Scientist: The target is a four-helix bundle copper-binding protein from Pseudomonas: MNEEHRFQSCIAACSSCATACESCMAACLSEERAATLTRCIQLCRDCADICHSCASLMIRESEYASAMCHVCLVVCIDCGEECAVHGNNHCQECARACQLCAEECELMADWHGAAPLP

The starting minibinder is: MVEELEKYLQKHLHDFNGDEQKMVIQVFNIIRRRAEAGRMKYARLLAEGLLMLIPPGIEKAKRRAAQ

Computed backbone of the complex, before any changes:
Amino acid sequence: MNEEHRFQSCIAACSSCATACESCMAACLSEERAATLTRCIQLCRDCADICHSCASLMIRESEYASAMCHVCLVVCIDCGEECAVHGNNHCQECARACQLCAEECELMADWHGAAPLP
Amino acid sequence: MVEELEKYLQKHLHDFNGDEQKMVIQVFNIIRRRAEAGRMKYARLLAEGLLMLIPPGIEKAKRRAAQ
């Protein structure tokens, strides 16, 4: 499989995850007890936003794509862990999408270390 | 942590174009929200990612200045 197919796999996973997180957020807001899902809603919003940004960077072949994939990996793990604790079907589906996206983002991340804060 | 990271970002914002600035600010705001919610494990991991975004921007600005 060539490099173009590898990028497309990660782009697809990020796009699907963004959609899943937006759908989960909307479903959580429609729940009678939406207030008990406030954390899930916030994490889904952040995850959808980052996944969209990450996919856009990869499509444009930005030099920032690899670093953003690292950010997306962390956000997806965070969101996936939160969604996994809720029994709602939309939360469980979102958790699975987040796990797949995290796996793809880990493969795309090019981590060389970070400078310490001054 | 968050206050120090914000000061560091502010020092480097002028090295980015408008789209790049939006990108790094987006990540910083997520870090701030994680810290405010007490999710410091994730806030620290995201800070590492933000620092990765900043070095490429600095190197890009240096290459332009050398031309």
């Amino acid at each position: 499989m060539n490099e173009e197919h590898r990028f497309q796999s990660c782009i697809a996973a990020c796009s699907s995850c963004a959609t899943a997180c937006e759908s989960c957020m909307a479903a959580c807001l429609s729940e009678e007890r939406a207030a008990t899902l406030t954390r899930c809603i916030q994490l889904c919003r952040d995850c959808a936003d980052i996944c969209h940004s990450c996919a856009s960077l990869m499509i444009r072949e930005s030099e920032y794509a690899s670093a953003m994939c690292h950010v997306c990996l962390v956000v997806c793990i965070d969101c996936g862990e939160e969604c996994a604790v809720h029994g709602n079907n939309h939360c469980q589906e979102c958790a699975r999408a987040c796990q797949l996206c995290a796996e793809e983002c880990e493969l795309m991340a090019d981590w060389h270390g970070a400078a310490p804060l001054p | 942590m968050v206050e120090e990271l914000e000061k560091y970002l502010q020092k480097h914002l002028h090295d980015f174009n408008g789209d790049e600035q939006k990108m790094v600010i987006q990540v910083f705001n997520i870090i701030r929200r994680r810290a405010e919610a007490g999710r410091m494990k994730y806030a620290r991991l995201l800070a590492e990612g933000l620092l990765m975004l900043i070095p490429p921007g600095i190197e890009k600005a240096k290459r332009r200045a050398a031309q």

Colleague: All structures and binding effects here are computed predictions rather than measurements.

Scientist: What does Y42H do? The binder's Tyr42, in helix 3, packs against target Asp78 and hydrogen-bonds to target Glu81.

Colleague: Predicted affinity falls, so the starting design remains the current lead. Histidine keeps the Asp78 contact but loses the hydrogen bond, probably through its shorter reach. Binder Arg34 also stops packing against target Leu43.

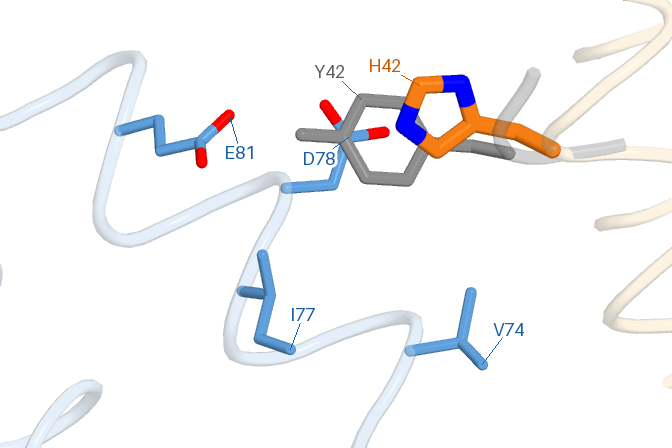
Y42H beside target Asp78 and Glu81, with the old side chain gray, the new one orange and target residues blue. Here and below, any dashes link polar atoms that lie close in one sampled model; the text counts only contacts that most of the models share.

Scientist: And V27M? Binder Val27, in helix 2, sits against target Met68 and Val71.

Colleague: That mutant underperforms badly in silico, with no reliable placement on the target. The longer methionine may not fit this hydrophobic spot.

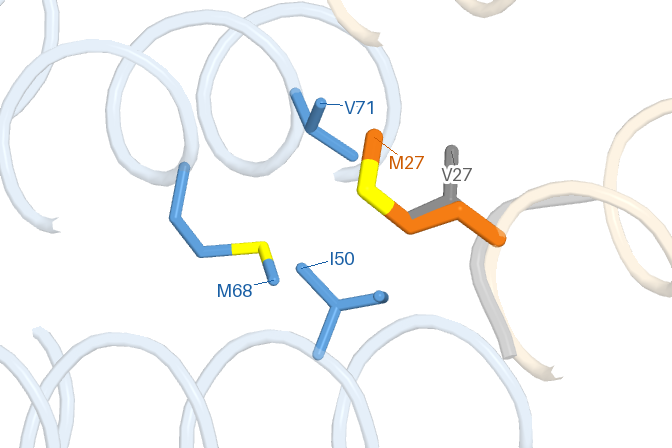
V27M overlaid on the earlier pose, with target Ile50, Met68 and Val71.

Scientist: What about L53S, where the binder's helix 3 meets target Tyr64, Ala67 and Met68?

Colleague: Predicted binding is greatly reduced. Serine only grazes Ala67, the binder shifts, and helix 2 loses several packing contacts. A small polar side chain probably leaves this nonpolar patch unfilled.

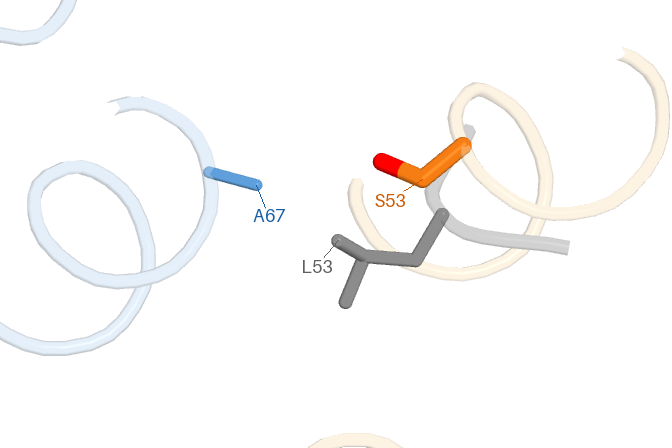
L53S and target Ala67, with the old binder overlaid on the new pose.

Scientist: Binder Leu46, also in helix 3, rests on target Val71 and Val74. How does L46R fare?

Colleague: It is a far poorer predicted binder, with no dependable pose. Burying a long, charged side chain against valines is likely costly.

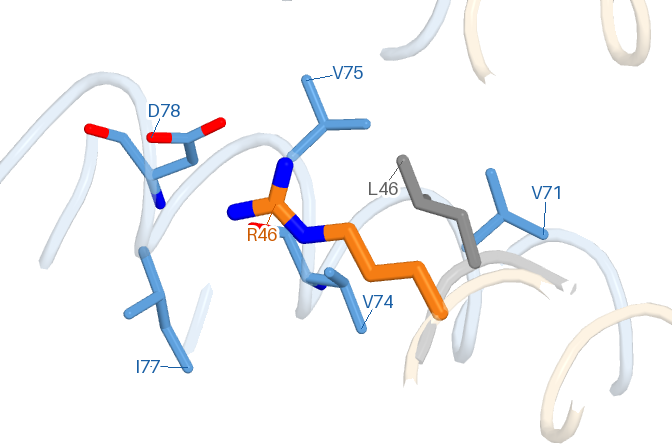
L46R overlaid on the earlier pose, with target Val71, Val74 and Val75.

Scientist: Binder Pro55, in helix 3, has no consistent target contact. What happens with P55K?

Colleague: The modelled interface improves, and this becomes the current lead. Lysine makes no consistent contact either, but binder Leu46 now reaches target Val75, binder Lys60 pairs with target Glu63, and binder Gln26 hydrogen-bonds to the backbone of target Asp49. The effect looks indirect, perhaps because removing proline lets the helix settle.

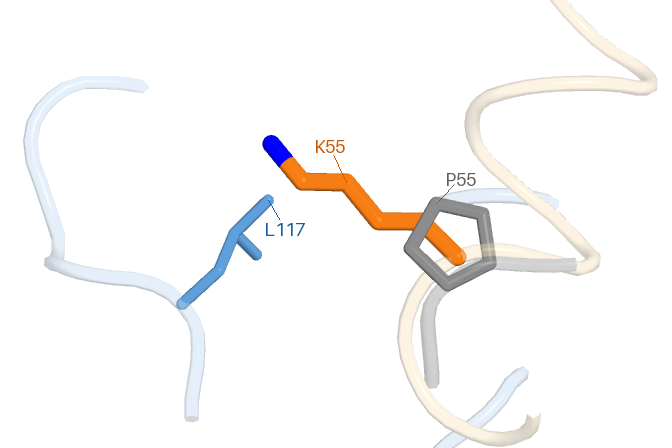
P55K with target Leu117.

Scientist: And R63E? In the current lead, binder Arg63 in helix 3 has no lasting hold on the target.

Colleague: Predicted binding is unchanged, so the change isn't kept. Glutamate finds no regular partner either, which may be why reversing the charge matters little.

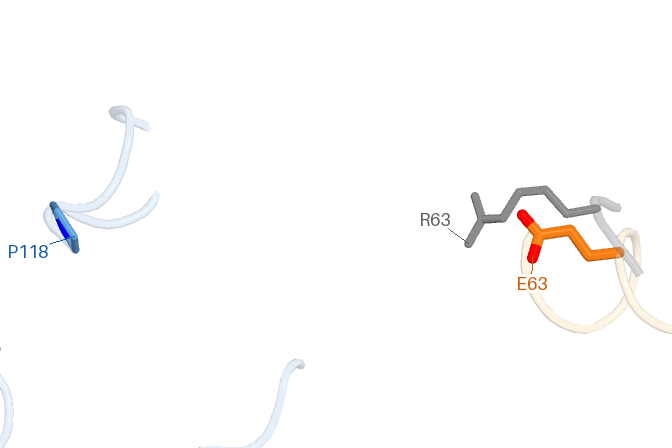
R63E with target Pro118.

Scientist: What does L53V do to the binder's packing against target Tyr64, Ala67 and Met68?

Colleague: Predicted affinity drops, though less than with serine. Valine keeps Ala67 and Met68 but misses Tyr64, suggesting that length matters here as well as hydrophobicity.

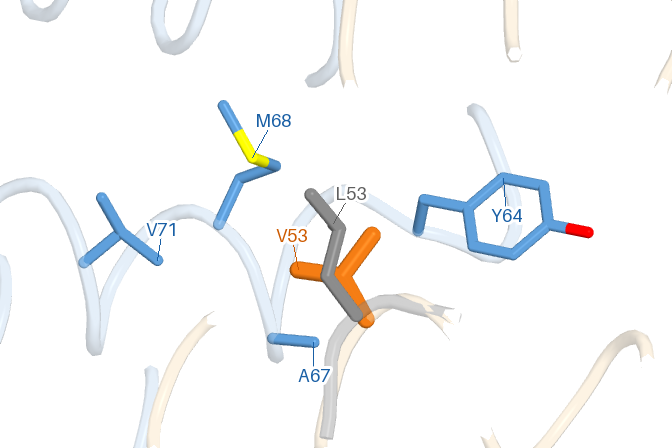
L53V with target Tyr64, Ala67 and Met68.

Scientist: Binder Arg33, in helix 2, forms a salt bridge with target Asp46. What about R33I?

Colleague: The modelled interface deteriorates sharply, and no trustworthy pose emerges. Isoleucine cannot pair with a carboxylate, so it probably removes an important anchor.

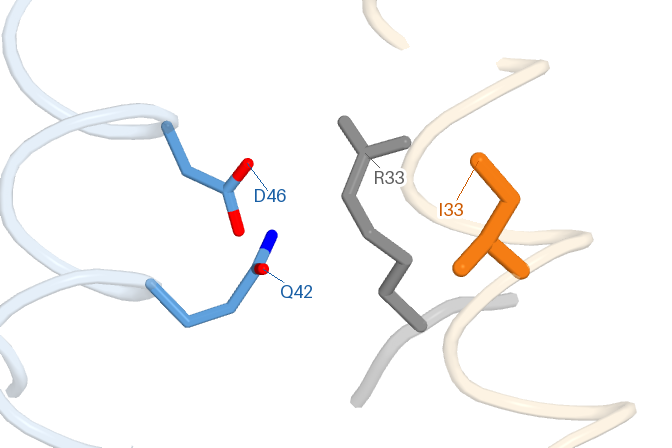
R33I with target Gln42 and Asp46.

Scientist: How about R63H, at the binder arginine without a steady partner?

Colleague: It performs about the same in silico and isn't adopted. Like glutamate, histidine makes no persistent contact, so the position seems tolerant.

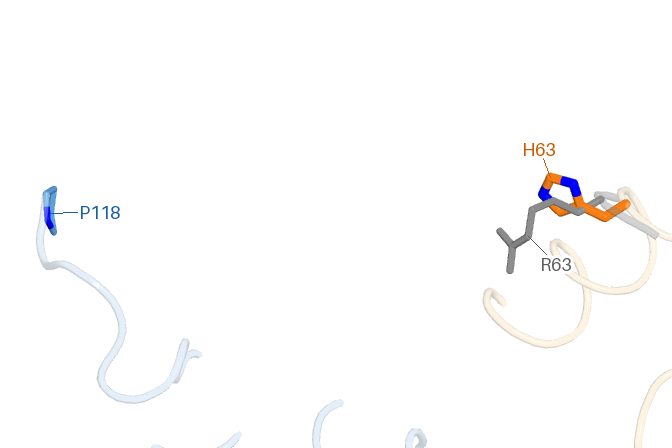
R63H with target Pro118.

Scientist: Binder Pro56, in helix 3, only brushes target Glu63. What comes of P56I?

Colleague: This mutant outperforms the current lead in silico and replaces it, keeping P55K. Ile56 packs against target Tyr64, as does binder Phe16. Binder Met52 gains target Ala67, and the backbone of binder Leu45 hydrogen-bonds to target His70, although the recently gained contacts with target Asp49 and Val75 disappear. Reaching Tyr64, relieving the helix of another proline, or both could explain it.

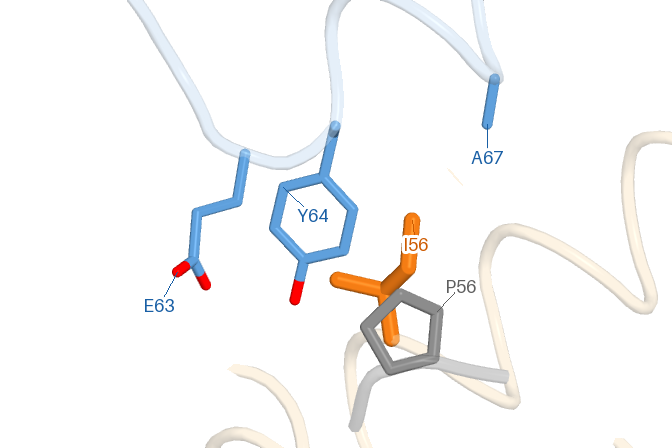
P56I with target Glu63, Tyr64 and Ala67.

Scientist: Next door, binder Gly57 makes only glancing contact with target Tyr64. And G57W?

Colleague: Predicted binding is reduced. Tryptophan does pack against Tyr64, but binder Phe16 loses that residue and binder Met23 loses target Leu57. The bulky ring may displace existing packing.

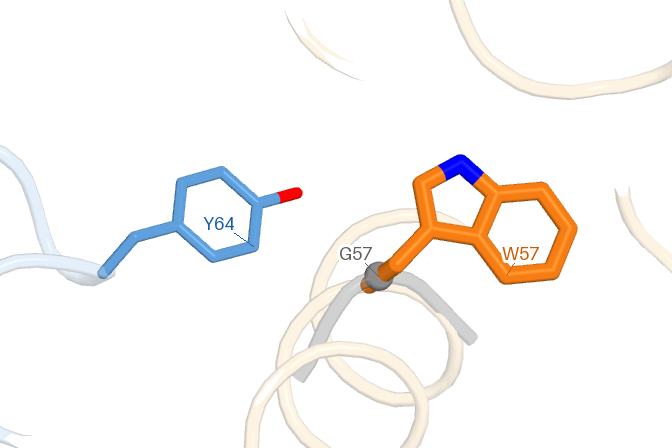
G57W with target Tyr64.

Scientist: What about E48Y? Binder Glu48, in helix 3, just skims target His70.

Colleague: Predicted affinity holds level, and the current lead stays. Tyrosine packs against target Trp111 and Ala115, while binder Met23 loses target Leu57 and binder Gln26 loses its hydrogen bond to target Ser53. The gains and losses may cancel.

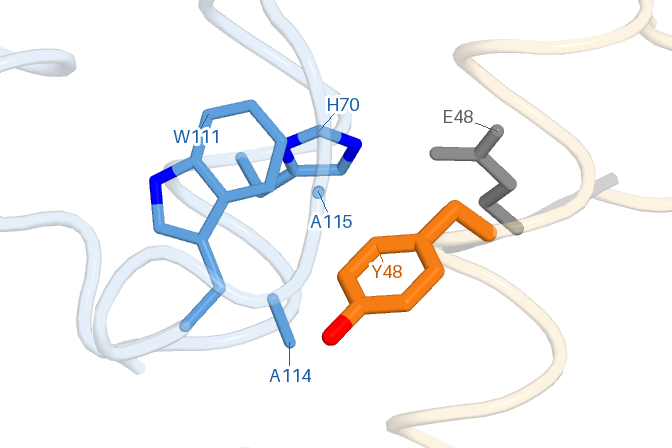
E48Y with target His70, Trp111 and Ala115.

Scientist: How does L46P affect the binder leucine lying on target Val71 and Val74?

Colleague: It makes a poorer predicted binder. Proline retains only Val74 and may distort the helix. Both it and arginine point to a need for a full-sized nonpolar side chain.

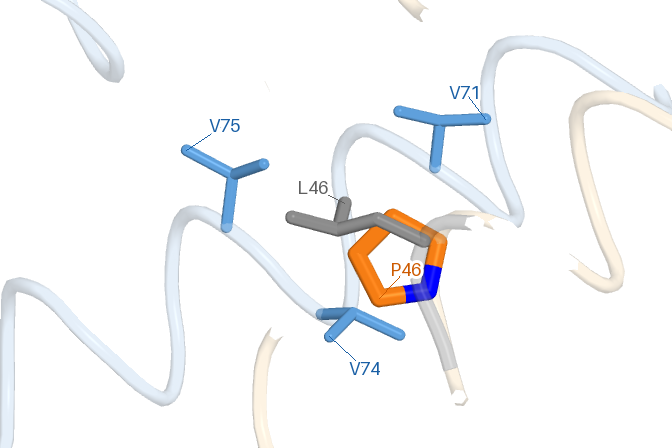
L46P with target Val71, Val74 and Val75.

Scientist: Binder Tyr42 now packs against target Val74 and Asp78 and hydrogen-bonds to target Glu81. What does Y42M do?

Colleague: The modelled interface is neither better nor worse, so tyrosine stays. Methionine keeps only Asp78, suggesting the other contacts are dispensable in this design.

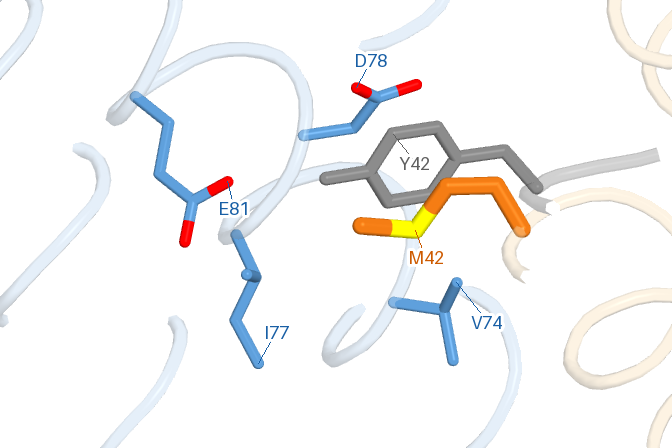
Y42M with target Val74, Asp78 and Glu81.

Scientist: And I56T, where the binder's isoleucine leans on target Tyr64?

Colleague: Predicted binding is essentially unchanged, and isoleucine is retained. Threonine packs against target Glu63 and Tyr64, while binder Gln26 loses its bond to target Ser53 and binder Val27 loses target Met68. Since a more polar residue serves equally, the earlier gain probably owes little to hydrophobicity itself.

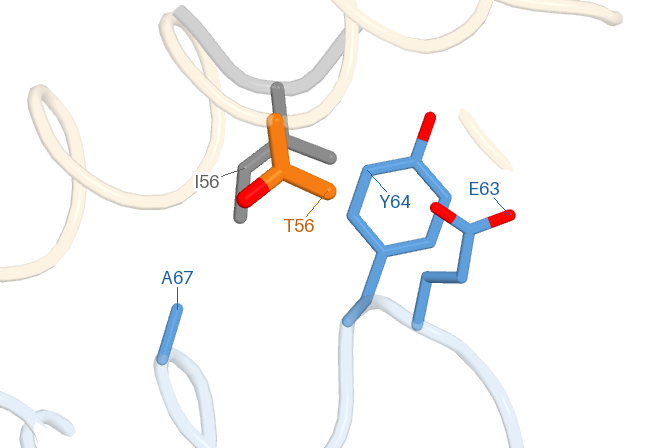
I56T with target Glu63, Tyr64 and Ala67.

Scientist: What does Y42H do in the current lead, where the tyrosine contacts target Val74, Asp78 and Glu81?

Colleague: This time predicted affinity stays about the same, and the change isn't kept. Histidine again touches only Asp78. Losing the Glu81 bond therefore cannot by itself explain the earlier drop, and the contacts don't settle why the backgrounds differ.

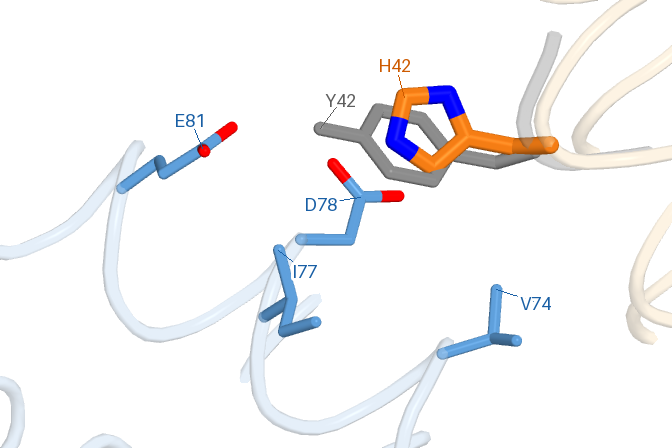
Y42H with target Val74, Asp78 and Glu81.

Scientist: Binder Glu20, in helix 2, both packs against and hydrogen-bonds to target Tyr64. What about E20D?

Colleague: The mutant matches the current lead in silico without replacing it. The shorter aspartate keeps the packing but loses the hydrogen bond, which apparently contributes little.

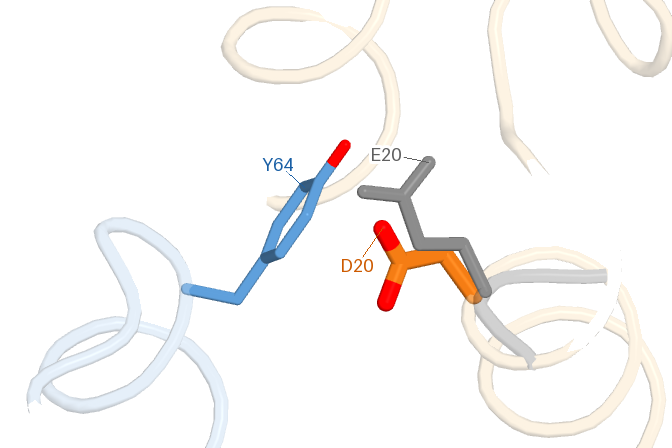
E20D with target Tyr64.

Scientist: Which design is best overall?

Colleague: The one carrying P55K and P56I, a far better predicted binder than the start, with a confidently modelled interface: MVEELEKYLQKHLHDFNGDEQKMVIQVFNIIRRRAEAGRMKYARLLAEGLLMLIKIGIEKAKRRAAQ

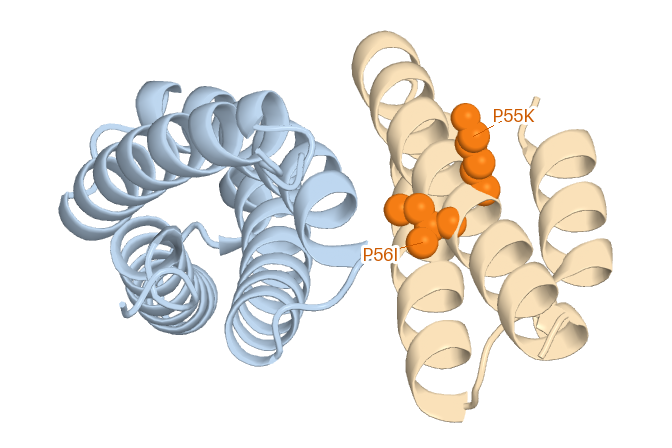
The whole final complex, with the target pale blue, the binder pale orange and the side chains that differ from the start as orange spheres.

Scientist: So what does this target want from a binder?

Colleague: The predictions favor closely fitted nonpolar side chains over target Tyr64, Ala67, Met68, Val71 and Val74: valine at binder position 27 and leucines at 46 and 53. They also favor binder Arg33 paired with target Asp46. Binder Arg34 and Arg39 form salt bridges with target Asp78, though neither is tested.

In helix 3, the predictions prefer lysine at 55 and isoleucine or threonine at 56 to the prolines. Binder positions 20, 42, 48 and 63 tolerate the changes tried, although 42 depends on the background. What they disfavor is extra bulk at 27 or 57, a smaller residue at 53, arginine or proline at 46, and giving up the salt bridge at 33.